# A minibinder against a PTS sugar transporter subunit IIA

A histidine sits at the centre of this site, with an arginine on one side and a tyrosine and several nonpolar side chains on the other. The target is the PTS sugar transporter subunit IIA of an unclassified Paenibacillus, and the binder is a helical protein of 81 residues. All structures and binding effects described here come from calculation, and none is an experimental measurement.

Target sequence: MDSELVFLRQNFTTKEEVISFLGQKIYAEGLIRSTEGFIGLVLEREQAAPTAYGNLVAIPHPIIPQSNQTVWAVCTLQQPIDWGDKPVQFICLLSIERNGKEPPAKMYKHLMELVDNSDIIQQILKCETYEEFSRIIVKYKLY

Starting binder: QRLTRDEMARIAMRFAERIIERLERRGHLTEEEAERIRSYLTDNFDELLEEFSGRSLQGLKDMIFFMILDLIHEIRRERRQ

Modelled complex:
């Protein structure tokens, strides 16, 4: 579990703020070569269609793979924000490995099992510490 | 919002085409690669709809997106052989 990519109860107010913040953190972990390049690919994907999933969740991702490791960086918010078509409060930004061995569709399918459960999402939104968040994620085997 | 199977199919295929067209325009796909991806989606679409019966339309769209990425990787891996 990567605690350096988990940010709970944040106060961001726009989609662009969240994507920029998480992109900067992914860069700081050495996973991408350019924060601006990565953010641009994520926003390009958003322009094709918003990535709000439902249950207050958004799962933004780049339109093409550009990182050296497939991981997700997560943010929860104190208040819901607009994601183009639905409100969101839990954001799972995917970093997708360029030329990776593991198919990203498989990882996404496992993530869907979590985000389809509104009770689990409500538990996640109440987490104030990484340890609380990690217990839920381990239970659902996302890592 | 409750969608019929036909409505889900139309929306999901329209989304897939938007993604493929965008990838072509940006130079991320050749015309040949795009056609292979379209064919694969057409051939496997009913199975995908059945899997997502009673589930999220957004989930179906995102799965299609990630399948497109997987197919690009597969096509290009074949060429390296």
């Amino acid at each position: 579990m990567d605690s350096e990519l988990v940010f709970l109860r944040q106060n961001f107010t726009t989609k662009e703020e969240v994507i920029s913040f998480l992109g900067q953190k992914i860069y700081a972990e050495g996973l991408i070569r350019s924060t601006e390049g990565f953010i641009g690919l994520v926003l390009e994907r958003e322009q094709a269609a918003p990535t709000a999933y439902g249950n207050l969740v958004a799962i933004p991702h780049p339109i093409i793979p550009q990182s050296n490791q497939t991981v997700w960086a997560v943010c929860t918010l104190q208040q819901p924000i607009d994601w183009g078509d639905k409100p969101v409060q839990f954001i799972c930004l995917l970093s997708i490995e360029r030329n990776g061995k593991e198919p990203p569709a498989k990882m996404y399918k496992h993530l869907m099992e979590l985000v389809d459960n509104s009770d689990i999402i409500q538990q996640i939104l109440k987490c104030e510490t990484y340890e609380e968040f990690s217990r839920i994620i381990v239970k659902y085997k996302l890592y | 919002q409750r969608l019929t199977r036909d409505e889900m199919a139309r929306i999901a295929m329209r989304f897939a085409e938007r993604i493929i067209e965008r990838l072509e325009r940006r130079g991320h796909l050749t015309e040949e690669e795009a056609e292979r991806i379209r064919s694969y989606l057409t051939d496997n679409f009913d199975e995908l709809l059945e899997e997502f019966s009673g589930r999220s339309l957004q989930g179906l769209k995102d799965m299609i997106f990630f399948m497109i990425l997987d197919l690009i990787h597969e096509i290009r891996r074949e060429r390296r052989q």

Each trial mutates the parent sequence, meaning the best binder so far, and is compared with it. Mutations are always in the binder.

## Around target H61 and R45

Trial 1 makes F66→Y in helix 3, and computed binding goes down sharply. The phenylalanine lies among target H61, L94, I96, P104, A105 and Y108. Tyrosine keeps these neighbours and adds a hydrogen bond to H61, but burying a hydroxyl in so nonpolar a pocket probably costs more than the bond returns.

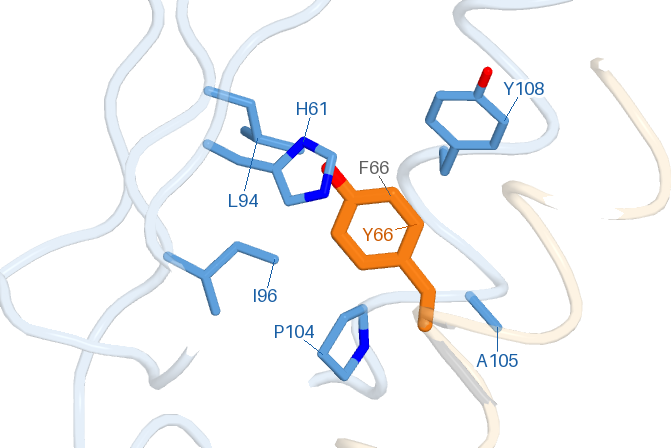
F66→Y among target H61, L94, I96 and Y108, with the old side chain gray, the new one orange and target residues blue. The close-ups each come from a single predicted structure, whose polar contacts are dashed; some don't hold up in repeat predictions, and the text doesn't count them.

Trial 2, R26→H/Q58→M, is disfavored by the calculation. In helix 1, histidine trades the arginine's salt bridge with target E44 for contact with target I64. In helix 3, methionine meets target A49 instead of A52 and Y53. The pose also shifts, so neither mutation can be blamed alone.

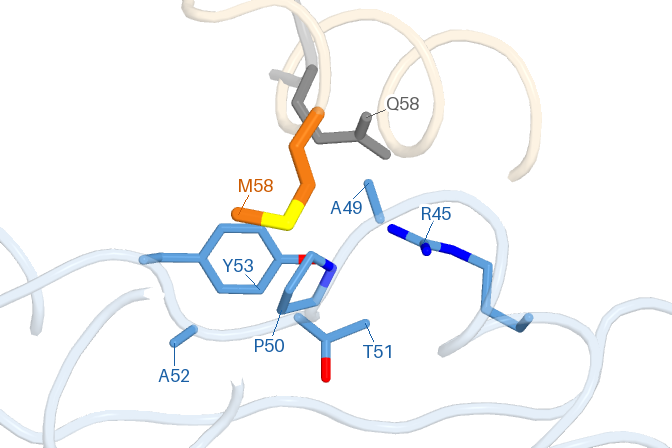
Q58→M near target A49, A52 and Y53, with the old binder overlaid on the new pose.

With D62→N in helix 3, trial 3, predicted affinity falls steeply. The aspartate forms a salt bridge with target R45 and a hydrogen bond with target Y108. Asparagine hydrogen-bonds to R45 and only rests against Y108 and Y53. The lost charge pairing may matter in this parent sequence.

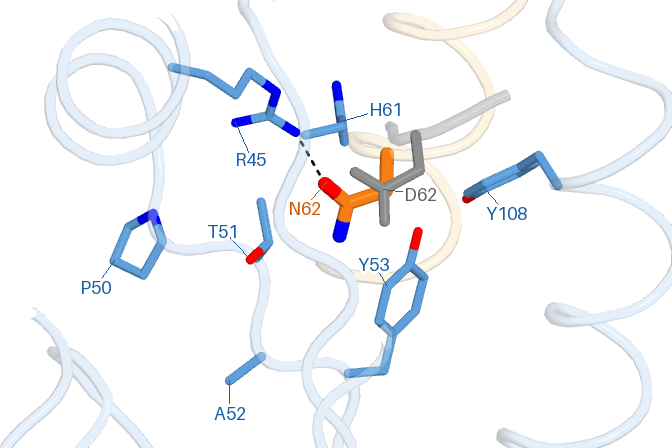
D62→N with target R45, Y53 and Y108.

Trial 4 introduces F65→D, also in helix 3, and the calculation strongly disfavors it. The ring's contacts with target R45, H61 and I63 give way to a salt bridge with R45 and a hydrogen bond to H61. Binder D62 loses its own bridge to R45, suggesting that the acids compete while the ring's space goes unfilled.

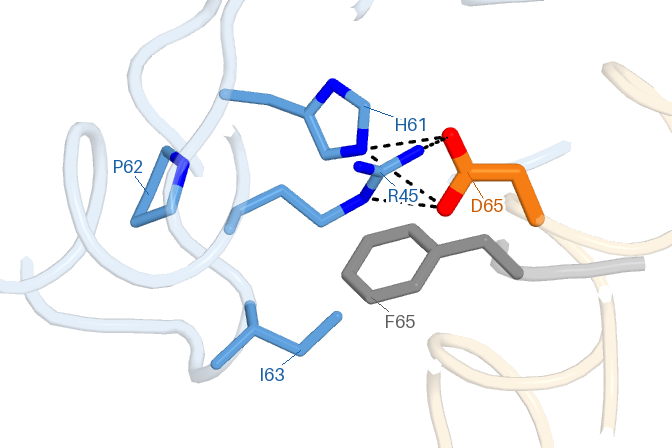
F65→D with target R45, H61 and I63.

Trial 5 makes F65→H, and predicted affinity rises. Histidine still lies against target R45 and I63, and it hydrogen-bonds to R45, H61 and the I63 backbone. It seems to supply both the flat surface of phenylalanine and polar atoms suited to these neighbours. H65 joins the parent sequence.

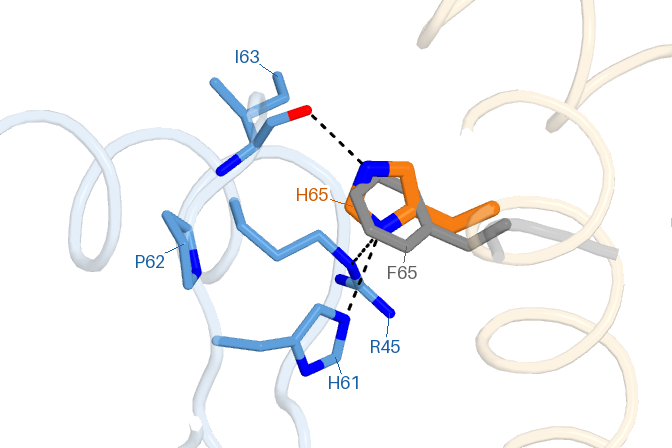
F65→H with target R45, H61 and I63.

## The rim and the target's I63–P65 loop

In trial 6, S56→L/H73→S, computed binding goes down. Leucine, in the loop before helix 3, reaches target Y53 more fully than serine does. Further along that helix, serine gives up the histidine's hydrogen bonds to the backbone of target G100 and E102 and its contacts with P103 and P104. The two effects cannot be separated.

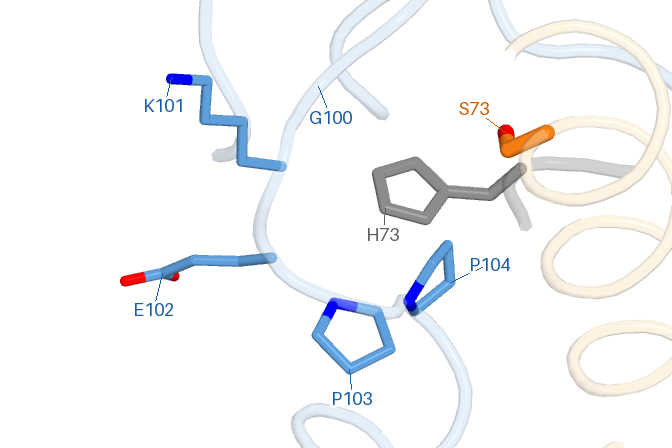
H73→S near target G100, E102, P103 and P104.

L23→F in helix 1, trial 7, is heavily disfavored by the calculation. Leucine nestles against target I63 and I64, whereas the mutant yields no reliable model of the complex. The ring may be too bulky, but there are no contacts to confirm this.

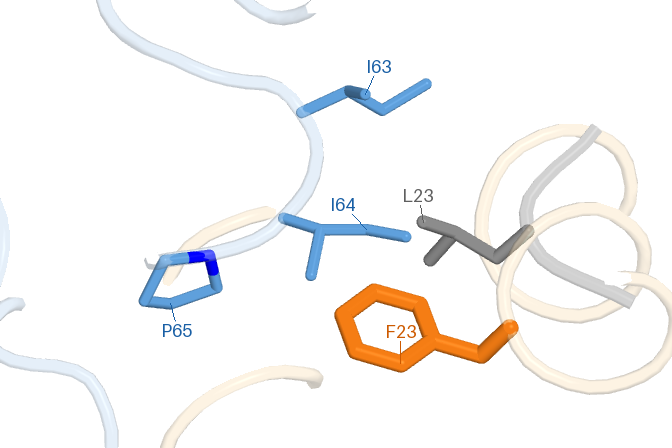
L23→F beside target I63, I64 and P65.

Trial 8 combines R22→K/D70→K, and predicted affinity falls a long way. In helix 1, K22 keeps the arginine's contacts with target Q47, A48 and I63, adding a salt bridge to E44 and a hydrogen bond to Q47. In helix 3, K70 loses the aspartate's hydrogen bond to the target A105 backbone and finds no lasting partner. The charge reversal is a plausible cause, though it is not tested alone.

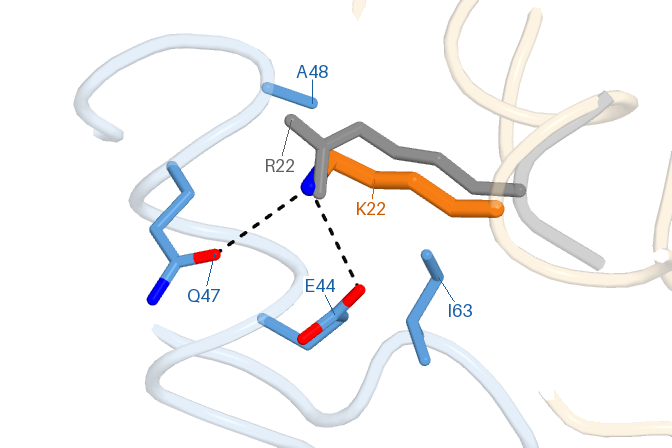
R22→K with target E44, Q47, A48 and I63.

Computed binding goes down with I19→Y/M63→I in trial 9. In helix 1, tyrosine leaves target I63 to touch A48 and hydrogen-bond to R45. In helix 3, isoleucine keeps the methionine's contact with target M112 but misses Y108. Either loss of nonpolar contact could outweigh the new bond.

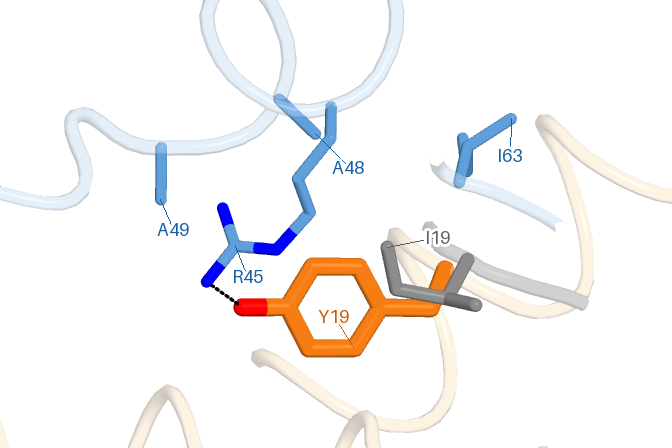
I19→Y with target R45, A48 and I63.

Trial 10 places L69→R in helix 3, and predicted affinity falls sharply. Leucine sits among target I64, P65 and P104, and with arginine the binder cannot be placed with confidence. A long, charged side chain probably suits these nonpolar neighbours poorly.

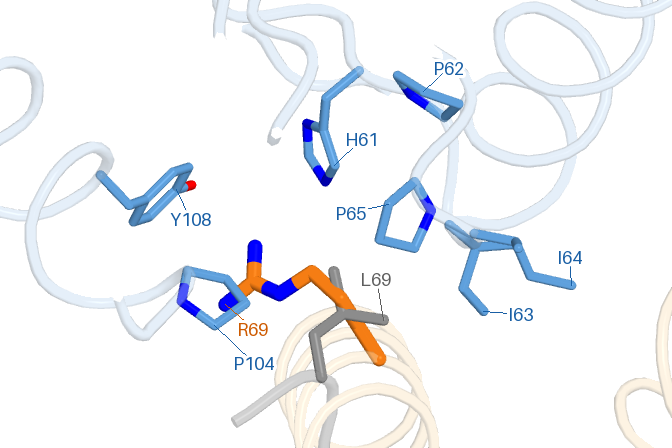
L69→R near target I64, P65 and P104.

## From target P65 across to Y108

Trial 11, H28→Y/D62→N, is favored by the calculation. In the loop after helix 1, tyrosine extends the histidine's contact with target I64 to P65. Asparagine replaces the salt bridge to target R45 with a hydrogen bond and lies against H61 and Y108, losing the hydrogen bond to the latter.

The same asparagine is disfavored in trial 3, so context matters. Binder H65, which now also bonds to R45, may make the charge dispensable, or Y28 may outweigh its loss. Both mutations enter the parent sequence, and neither can take sole credit.

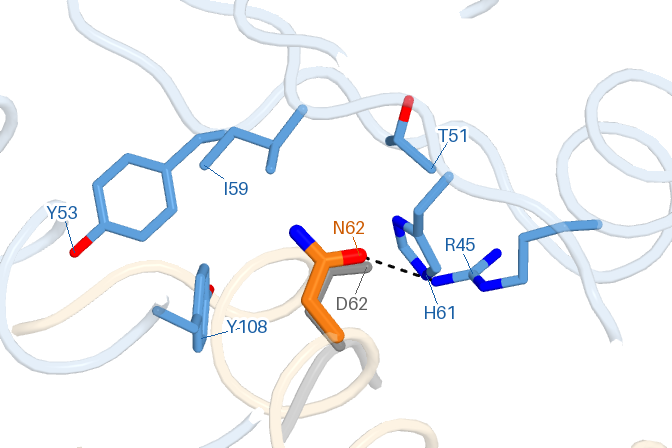
D62→N with target R45, H61 and Y108.

With G59→R in helix 3, trial 12, predicted affinity falls. Glycine hydrogen-bonds to target Y108 through its backbone. Arginine instead touches target Y53 and forms a salt bridge with D116, while binder S56 loses its hold on Y53. The added side chain may crowd a close approach between the proteins.

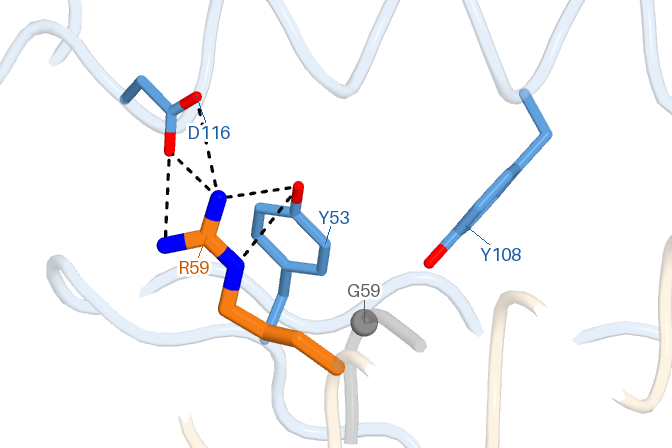
G59→R with target Y53, Y108 and D116.

Trial 13 makes N62→G/D70→S, and computed binding goes down. Glycine loses the hydrogen bond to target R45 and only grazes Y108. Serine keeps the aspartate's contact with target P103 and trades P104 for a hydrogen bond to the A105 backbone. A gap at position 62 and a less stable helix are possible costs.

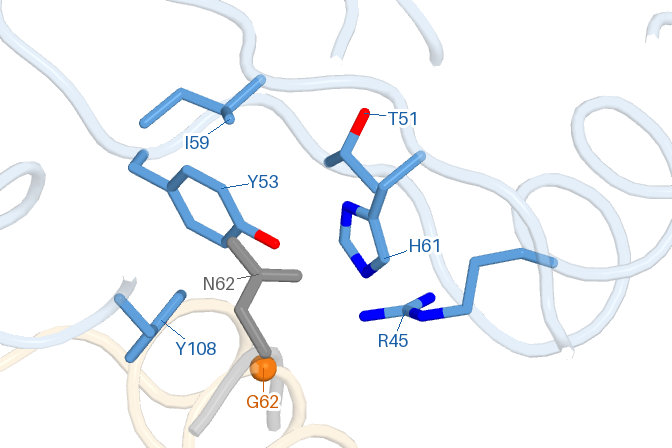
N62→G near target R45, H61 and Y108.

H73→Q, trial 14, leaves predicted affinity essentially unchanged, and the parent sequence stays. Histidine now rests against target N99 and G100, which glutamine only brushes. These rim contacts appear to contribute little in this parent sequence.

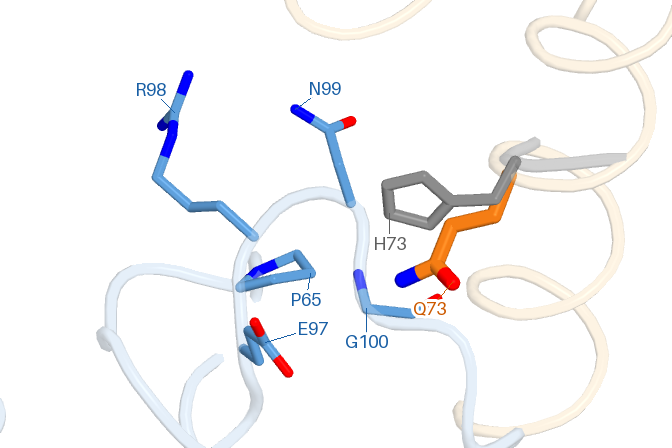
H73→Q near target E97, N99 and G100.

The calculation disfavors N62→G/M63→Y in trial 15. Glycine again gives up the bond to target R45. Tyrosine retains the methionine's contacts with target Y108 and K109 but not A105. Glycine recurs in two disfavored pairs, which casts suspicion on it without isolating its effect.

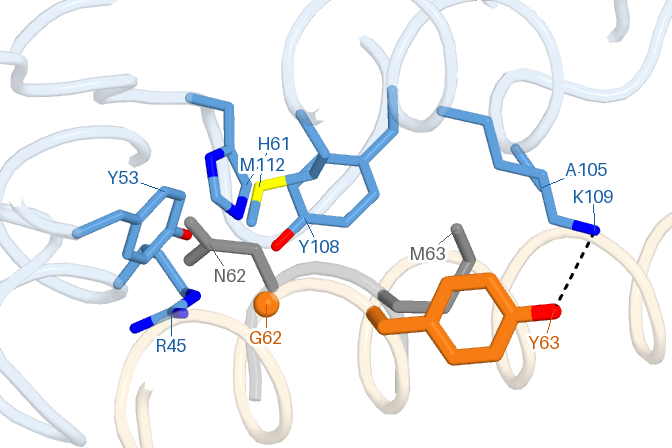
N62→G/M63→Y with target R45, A105, Y108 and K109.

In trial 16, N62→L, computed binding goes down steeply. Leucine touches target I59 and abandons R45, H61 and Y108. Although close to asparagine in size, it cannot form a hydrogen bond, which suggests that this position needs polarity.

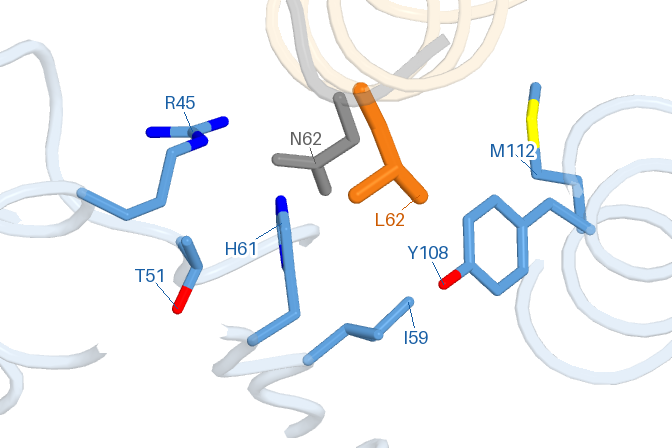
N62→L with target R45, I59, H61 and Y108.

Trial 17 pairs N62→Q/F66→A, and predicted affinity falls sharply. The longer glutamine touches target H61 and M112 but makes no bond to R45. Alanine stays by target P104, A105 and Y108 but cannot reach H61, L94 or I96. Both the emptied pocket and the lost bond may contribute.

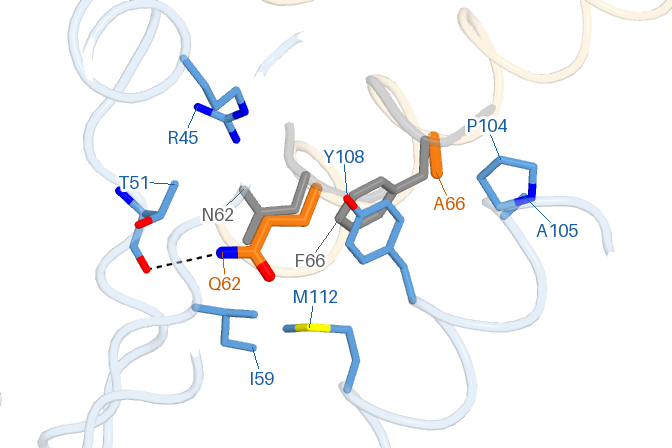
N62→Q/F66→A with target R45, P104, A105, Y108 and M112.

## The whole interface

The best design comes from trial 11 and carries H28→Y/D62→N/F65→H. Its predicted affinity is far above that of the starting binder, and its interface is modelled with confidence.

Final binder: QRLTRDEMARIAMRFAERIIERLERRGYLTEEEAERIRSYLTDNFDELLEEFSGRSLQGLKNMIHFMILDLIHEIRRERRQ

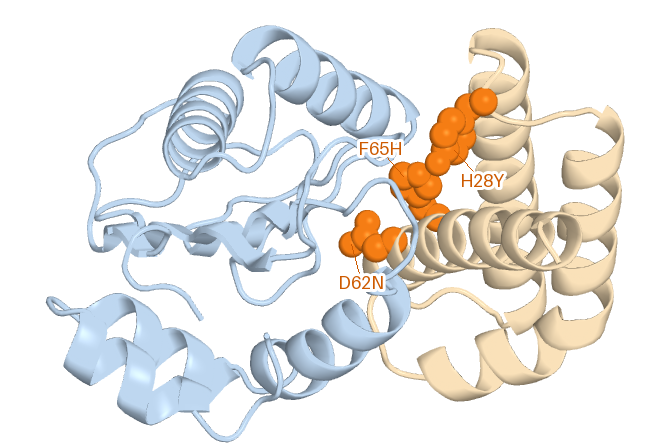
The final complex, with the target pale blue, the binder pale orange and the side chains that differ from the start as orange spheres.

The predictions favor an interface built on helix 3. Binder position 66 does best with phenylalanine, which fills the pocket by target L94 and I96 without burying a hydroxyl. Position 65 prefers histidine, a ring that can hydrogen-bond to target R45 and H61. Position 62 suits a short polar side chain that reaches R45: aspartate in the starting binder, or asparagine alongside H65 and Y28.

Around this core, the calculations favor leucine at binder positions 23 and 69 against the target's I63–P65 loop, and glycine at 59 beside target Y108. Binder Y28, M63 and the R26 salt bridge to target E44 are worth keeping, though they are tested only in pairs, and position 73 tolerates glutamine. The changes to avoid are extra bulk or charge at snug nonpolar contacts, a leucine at 62, and new salt bridges that displace existing packing.